# Fitting a minibinder to a winged helix-turn-helix protein

How does a small protein grip a surface that is part oily and part polar? The site considered here, on a winged helix-turn-helix domain-containing protein from Natronomonas salina, mixes aromatic and aliphatic side chains with hydroxyls, amides and charges. A binder has to cover the greasy parts without burying polar groups that lack a partner.

Target sequence: MSYLQVNTSIGMTDEWNNIGFIVSSRYRKIVIRELHENPSTPSQIAERADVSIANISNALSQLRENNCVELLVDEERRKGRVYGLTETGQAIWDDLEEKQLL

Starting design, a 93-residue minibinder: EARELIREMKRLFEEFKNEIPDEFREQFENALNYADLIIDGGDGDDDDEDNELAFVKFLEAFLEDMASKLSGPISEELRRFLRKLRRYRRRNR

A model of the two together, with the target as the first chain:
Amino acid sequence: MSYLQVNTSIGMTDEWNNIGFIVSSRYRKIVIRELHENPSTPSQIAERADVSIANISNALSQLRENNCVELLVDEERRKGRVYGLTETGQAIWDDLEEKQLL
Amino acid sequence: EARELIREMKRLFEEFKNEIPDEFREQFENALNYADLIIDGGDGDDDDEDNELAFVKFLEAFLEDMASKLSGPISEELRRFLRKLRRYRRRNR
């Protein structure tokens, strides 16, 4: 069940929950888009999108809890914390692009 | 208006709710909840036009998927509703 759930959940049960989770939030959309382009710090994302770093940090926390992004550097690092998309996050991006939901 | 479309979809869902297999019923509930969030602006400050387009795109994609996976009267009703959404989207482009 675990193998089927992982592969099919992206395509069946979790797919639309994941899509809705992203598209219902301006900031989660921004984070996913920016990280698809390049791994980035919260400051870099906030500056490029001209939004508050607090909103970006909150969105990153939510995305990380849902395995959409990952911290690419040591968790103890306080500055220059670079994030990137996980395989799950990349799959969601590909799905959003295919469905033209960006 | 997009709020009227979501009210129509919710009525359709409630009418057919007990005929929808359990595995798809939760997906409908989640999708309708996200549709509400999108049209209300979610957690952002996007303008109403962007929210309406995002709502229509999301709902259209979801219903296409569900209509392809479901059969019987509910699938036909979803396809009818999809035609309404597509006309709405074309008018507001």
């Amino acid at each position: 069940m675990s193998y089927l759930q992982v592969n099919t959940s992206i395509g069946m049960t979790d797919e639309w929950n994941n899509i809705g989770f992203i598209v219902s939030s301006r900031y989660r959309k921004i984070v996913i888009r920016e990280l698809h382009e390049n791994p980035s710090t919260p400051s870099q994302i906030a500056e490029r999108a001209d939004v508050s770093i607090a909103n970006i940090s909150n969105a990153l926390s939510q995305l990380r809890e849902n395995n959409c992004v990952e911290l690419l550097v040591d968790e103890e690092r306080r500055k220059g914390r670079v994030y990137g998309l996980t395989e799950t996050g990349q799959a969601i991006w590909d799905d959003l692009e295919e469905k033209q939901l960006l | 208006e997009a709020r009227e479309l979501i009210r129509e979809m919710k009525r359709l869902f409630e009418e057919f709710k007990n005929e929808i297999p359990d595995e798809f019923r939760e997906q409908f509930e989640n999708a309708l909840n996200y549709a509400d969030l999108i049209i209300d602006g979610g957690d952002g400050d996007d303008d109403d036009e962007d929210n309406e387009l995002a709502f229509v795109k999301f709902l259209e994609a979801f219903l296409e998927d569900m209509a392809s996976k479901l059969s019987g009267p509910i699938s036909e009703e979803l396809r009818r509703f999809l035609r309404k959404l597509r006309r709405y989207r074309r008018r507001n482009r």

All structures and binding effects described here were computed, not measured. Each trial altered the best design so far, called the parent, and was compared with it.

## Trial 1: I38L

Ile38, in the binder's second helix, rested against the target's Val23 and Ser24. Bearing I38L, the binder was predicted to bind less strongly. Leucine kept Ser24 but lost Val23, suggesting that isoleucine's branching near the backbone fitted this spot better. The starting design remained the parent.

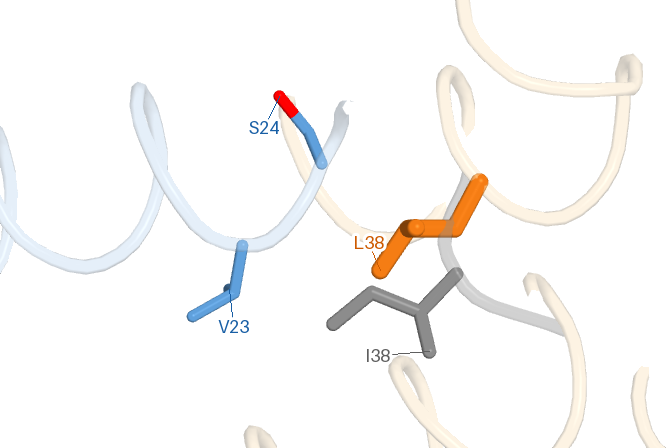
I38L beside the target's Val23 and Ser24, with the old side chain gray, the new one orange and target residues blue. Throughout, dashed lines are the polar contacts of just the one model drawn; the text goes by what most predictions agree on, which may be fewer bonds.

## Trial 2: Y34F

On the same helix, Tyr34 lay across the target's Asn17, Gly20, Phe21 and Ser24. It would seem that Y34F left predicted affinity about where it was. Phenylalanine held all but Ser24, so the ring probably mattered more than the hydroxyl. The parent was unchanged.

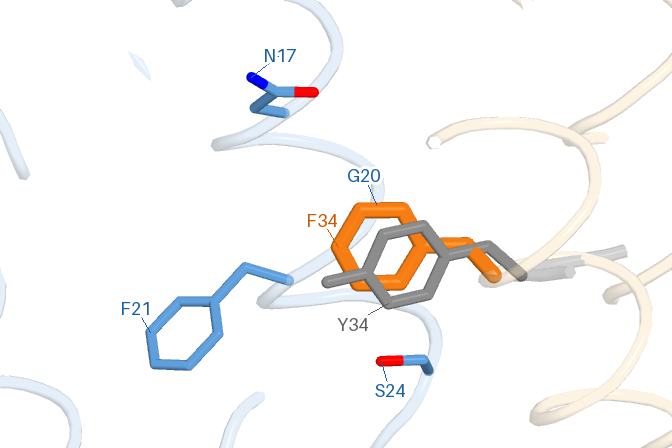
Y34F with the target's Asn17, Gly20, Phe21 and Ser24.

## Trial 3: I38F/G42T/D46F

Ile38 contacted the target's Val23 and Ser24, while in the following binder loop Gly42 grazed Ser24 and Asp46 formed a salt bridge with Arg26. When introduced together, these substitutions impaired modelled binding. The pose shifted, and none of the new residues held a steady target contact. Added bulk or the lost salt bridge could have been responsible, and the set was dropped.

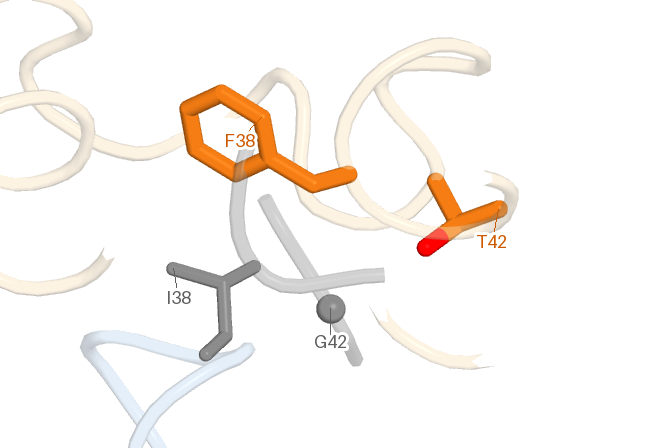
I38F and G42T, with the old binder laid onto the new pose and no target residue near enough to draw.

## Trial 4: K69V

Lys69, in the binder's third helix, only brushed the target's Met12. K69V appeared to weaken predicted binding and was discarded. Valine did settle against Met12, so the contacts do not explain the loss, though removing a positive charge near the target's Glu15 may have played a part.

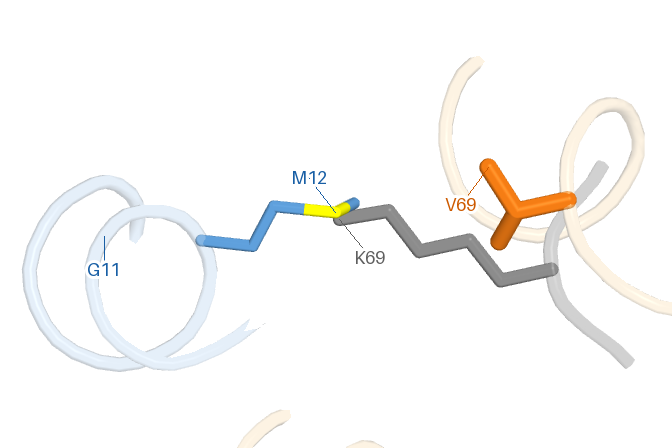
K69V near the target's Gly11 and Met12.

## Trial 5: V56S

Val56, also in the third helix, had no steady contact with the target. With V56S, the binder was expected to bind more strongly, and this variant became the parent. Serine made no steady contact either, but neighboring Lys57 now leaned on the target's Leu101, while the binder's Asp45 lost its salt bridge to Arg26. The benefit was presumably indirect, perhaps a small change in how the helix sat.

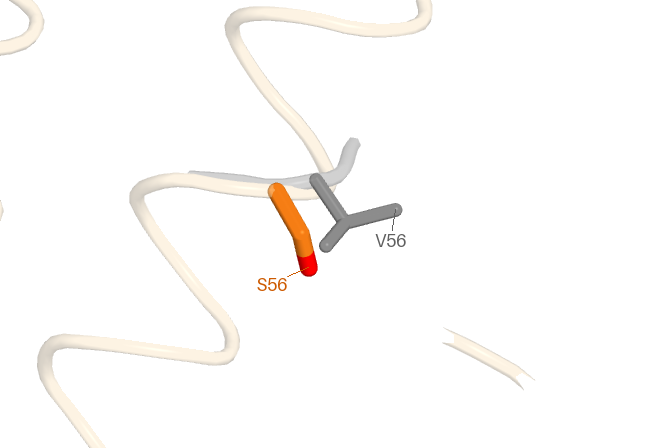
V56S, with no target residue close enough to be drawn.

## Trial 6: Y34F

In the new parent, Tyr34 covered the target's Asn17, Gly20 and Phe21. Here Y34F seemed to leave computed affinity essentially unchanged. Phenylalanine preserved those contacts, again suggesting that the hydroxyl was dispensable. Tyrosine stayed.

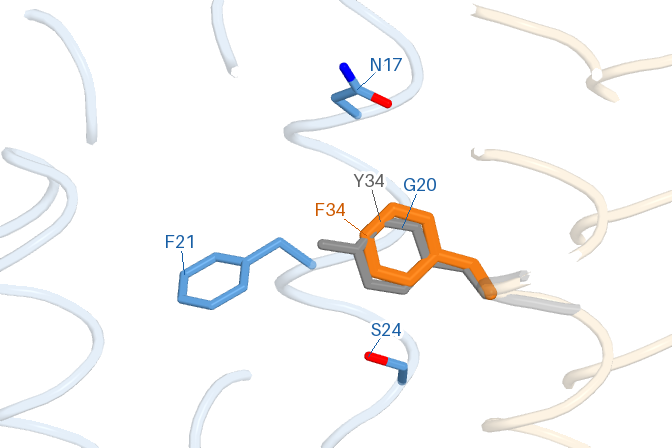
Y34F in the Ser56 background, with the target's Asn17, Gly20, Phe21 and Ser24.

## Trial 7: F62Q

Phe62, in the binder's third helix, sat against the target's Trp16. When introduced into this binder, F62Q severely impaired predicted binding and was rejected. No reliable pose emerged. A flexible polar amide was probably a poor replacement for a broad nonpolar ring beside the indole.

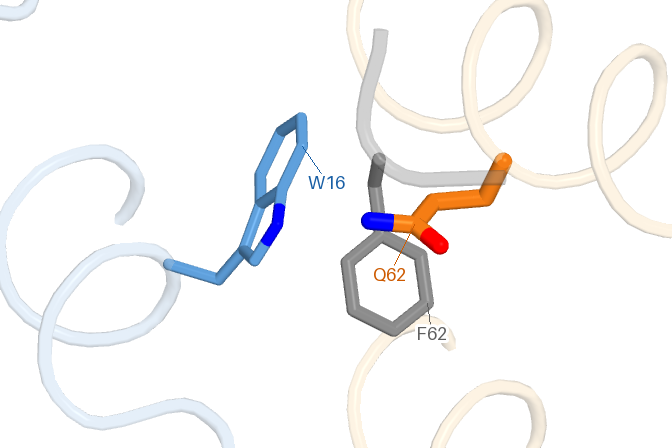
F62Q and the target's Trp16.

## Trial 8: K57D

The binder's Lys57 rested on Leu101, near the target's C-terminus. K57D appeared to reduce predicted affinity sharply, so lysine was retained. Aspartate scarcely reached Leu101. It lacks lysine's long hydrocarbon stem, and reversing the charge near the acidic end of the target may have added to the cost.

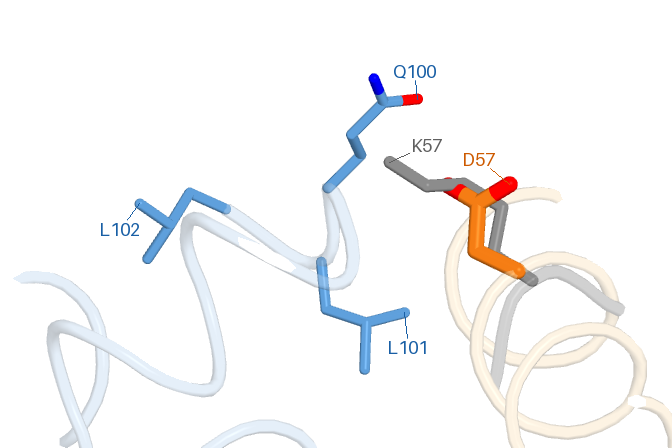
K57D beside the target's Gln100, Leu101 and Leu102.

## Trial 9: E23D/F58K/M66Q

The binder's Phe58 spanned the target's Trp16, Ile19, Gly20 and Val23, whereas Glu23 only grazed Thr13 and Met66 only grazed Trp16. Bearing all three substitutions, the binder was predicted to bind far less strongly. It found no dependable pose and was set aside. Placing a charge on the hydrophobic patch under Phe58 is the likeliest cause, although that change was never tested alone.

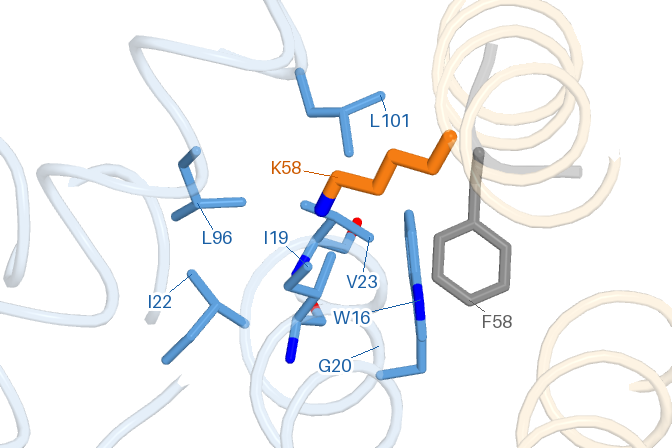
F58K laid onto the earlier design's pose, with target residues including Trp16, Ile19, Gly20 and Val23.

## Trial 10: E23V

Glu23, in the binder's second helix, made glancing contact with the target's Thr13. E23V seemed to leave expected affinity much as it was. Valine had no steady contact, suggesting that this peripheral position contributed little. The parent kept its glutamate.

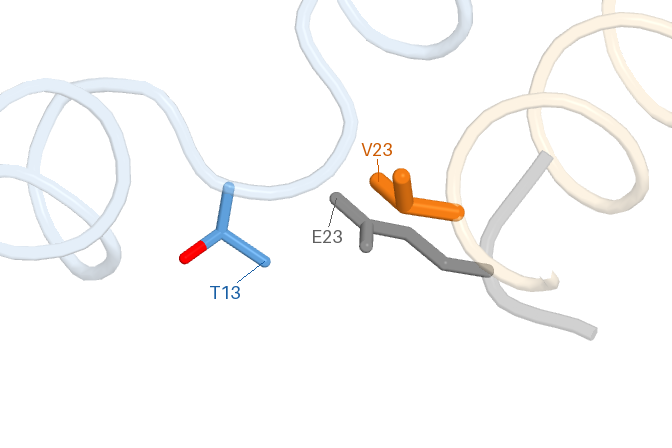
E23V near the target's Thr13.

## Trial 11: Q27E

One turn along, the binder's Gln27 lay against the target's Thr13. Introducing Q27E had little effect on modelled binding, and it was not adopted. Glutamate touched Met12, Thr13 and Trp16, and the binder's Asp45 regained its salt bridge to Arg26. However, the new carboxylate sat close to the target's Glu15, and repulsion may have cancelled those gains.

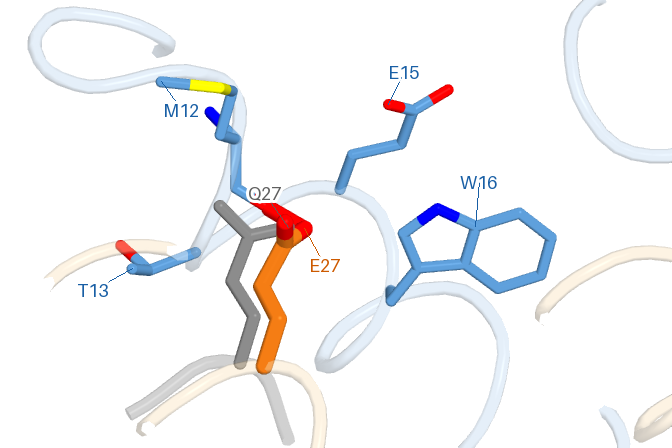
Q27E with the target's Met12, Thr13, Glu15 and Trp16.

## Trial 12: D46Y

In this parent, the loop residue Asp46 only skimmed the target's Arg26. D46Y appeared to make little difference to predicted binding. Tyrosine lay against Arg26 and hydrogen-bonded to the backbone of the target's Val23, and further contacts formed around Ser24. Why these brought no benefit is unclear, and the substitution was not carried forward.

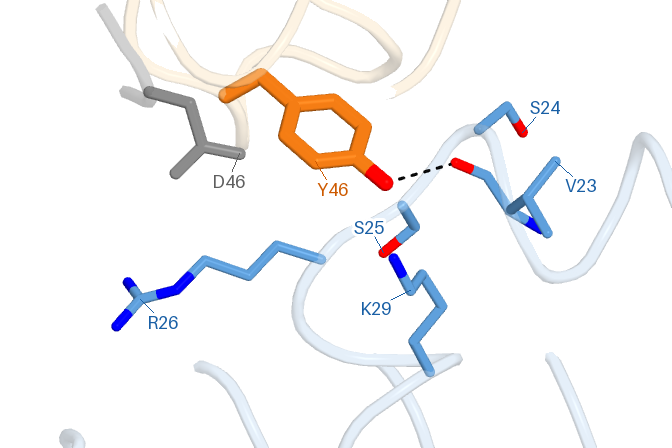
D46Y, with the old binder laid onto the new pose, beside the target's Val23, Ser24, Ser25, Arg26 and Lys29.

## Trial 13: Y34D

The ring of the binder's Tyr34 stretched over the target's Asn17, Gly20 and Phe21. Carrying Y34D, the binder was computed to bind less strongly, so the parent stood. Aspartate touched only Gly20. Since phenylalanine was tolerated here, the position probably needs a broad ring to cover the space left open by the target's glycine.

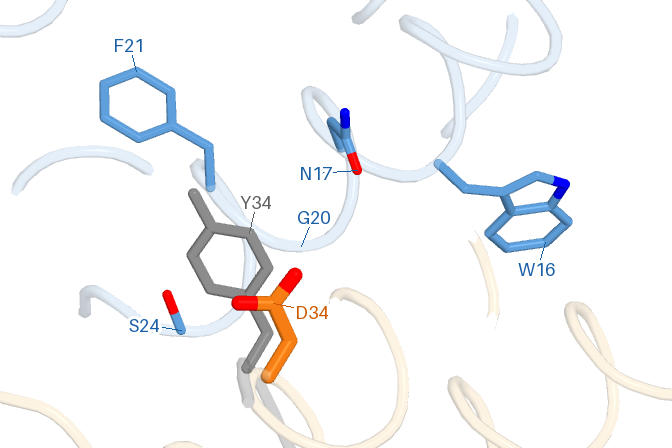
Y34D with the target's Trp16, Asn17, Gly20, Phe21 and Ser24.

## Trial 14: D43E/F62V/D65M

The binder's Asp43 hydrogen-bonded to the target's Ser25 and the backbone of Arg26, and touched Tyr27. Phe62 and Asp65 both met the target's Trp16, with Asp65 hydrogen-bonding to it despite lying near Glu15. Together, the substitutions seemed to leave predicted affinity far lower, with no trustworthy pose, and were abandoned. They disturbed both ends of the interface, so none can be singled out, though the result agrees with a need for a large ring at position 62.

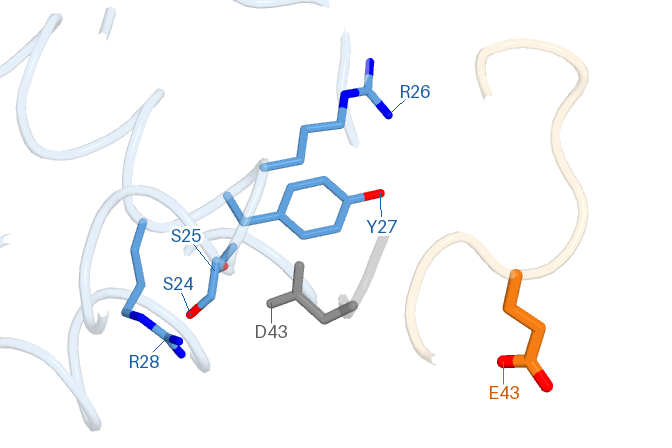
D43E laid onto the earlier design's pose, with the target's Ser24, Ser25, Arg26, Tyr27 and Arg28.

## Trial 15: A61V

Ala61, in the binder's third helix, nestled against the target's Trp16 and Leu101. When introduced, A61V impaired predicted binding and was not kept. Valine retained both contacts and also reached Lys99. Its extra bulk may have crowded a snug space, and valine is also less suited to a helix than alanine.

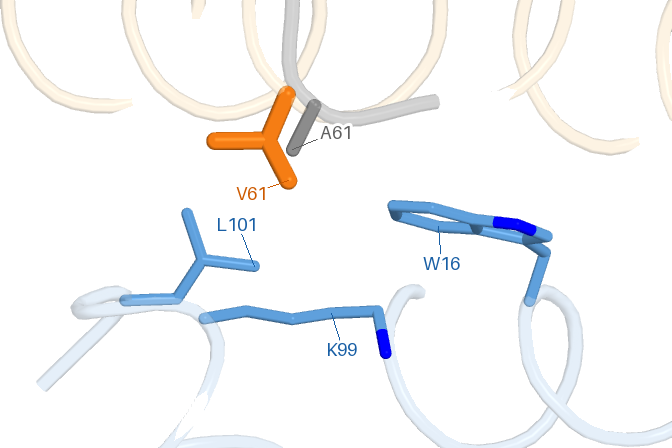
A61V among the target's Trp16, Lys99 and Leu101.

## Trial 16: N30D

Asn30, in the binder's second helix, touched the target's Asn17. N30D appeared to improve modelled binding, and the variant became the parent. Aspartate kept that contact, while farther away the binder's Lys69 gained a salt bridge to the target's Glu15. That pairing may account for the gain, though how the substitution encouraged it is not evident.

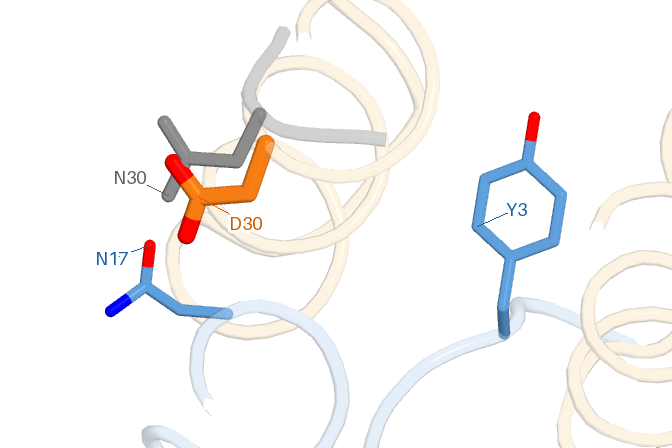
N30D with the target's Tyr3 and Asn17.

## Trial 17: F16D/E23N/K57F

Phe16, in the binder's first helix, had no steady target contact. Glu23 grazed the target's Thr13, and Lys57 now only brushed Gln100, Leu101 and Leu102. Bearing these substitutions, the binder was expected to bind far less strongly, and no convincing pose was found. Aspartate at position 16 may have disrupted the binder's own core, but the other changes cannot be cleared. None was retained.

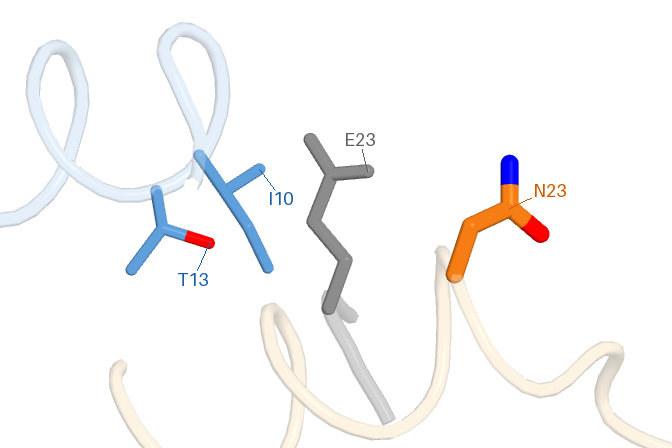
E23N near the target's Ile10 and Thr13.

## Trial 18: N33K/D36E/S68R

Asn33 and Asp36 in the binder's second helix, and Ser68 in its third, all lacked steady target contacts. It would seem that N33K/D36E/S68R left predicted affinity higher, and the set was kept. Lys33 just reached the target's Asn17, while Glu36 and Arg68 made no steady contact. The binder's Tyr34 gained a hydrogen bond to Asn17 and lost contact with Ser24. All three new residues favor helices and may have steadied the binding face, but their contributions cannot be separated.

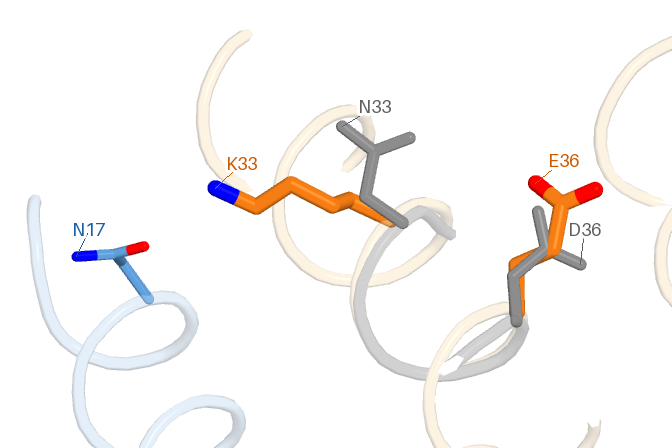
N33K and D36E, with the target's Asn17.

## The resulting design

The best design overall carried N30D/N33K/D36E/V56S/S68R. It was predicted to bind far better than the starting design, with a confidently modelled interface.

Final sequence: EARELIREMKRLFEEFKNEIPDEFREQFEDALKYAELIIDGGDGDDDDEDNELAFSKFLEAFLEDMARKLSGPISEELRRFLRKLRRYRRRNR

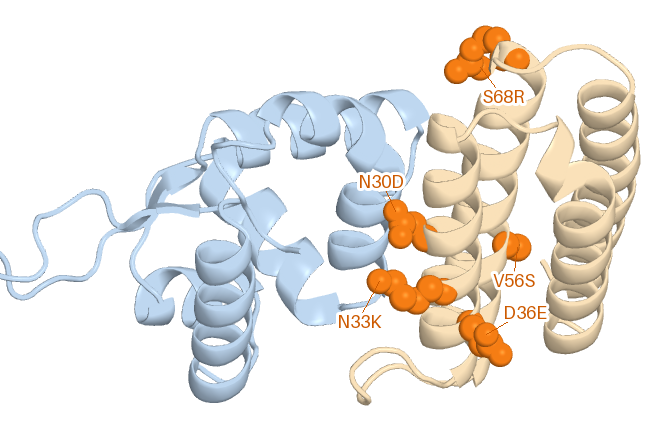
The final complex, with the target pale blue, the binder pale orange and side chains that differ from the start as orange spheres.

## What this target wants

The predictions favor a binder that covers the target helix running from Trp16 to Ser24 with well-fitted nonpolar side chains. On the binder, that means Phe62 against Trp16, Phe58 across Trp16, Ile19, Gly20 and Val23, and tyrosine or phenylalanine at position 34 over Gly20 and Phe21. Shape appears to matter too, with isoleucine preferred to leucine at position 38 and alanine to valine at 61.

Around this center, the favored design places Asp30 beside the target's Asn17, Lys69 opposite Glu15, and a long, positive Lys57 near the target's C-terminus. Asp43 hydrogen-bonds to the target's Ser25 and Arg26, and Asp65 to Trp16, although neither was tested alone.

The predictions argue against polar or charged replacements for the central rings, extra bulk at position 61 and aspartate at 57. Additional contacts were no guarantee of improvement, and the modelled gains came from changes at or beyond the rim that left the aromatic center intact.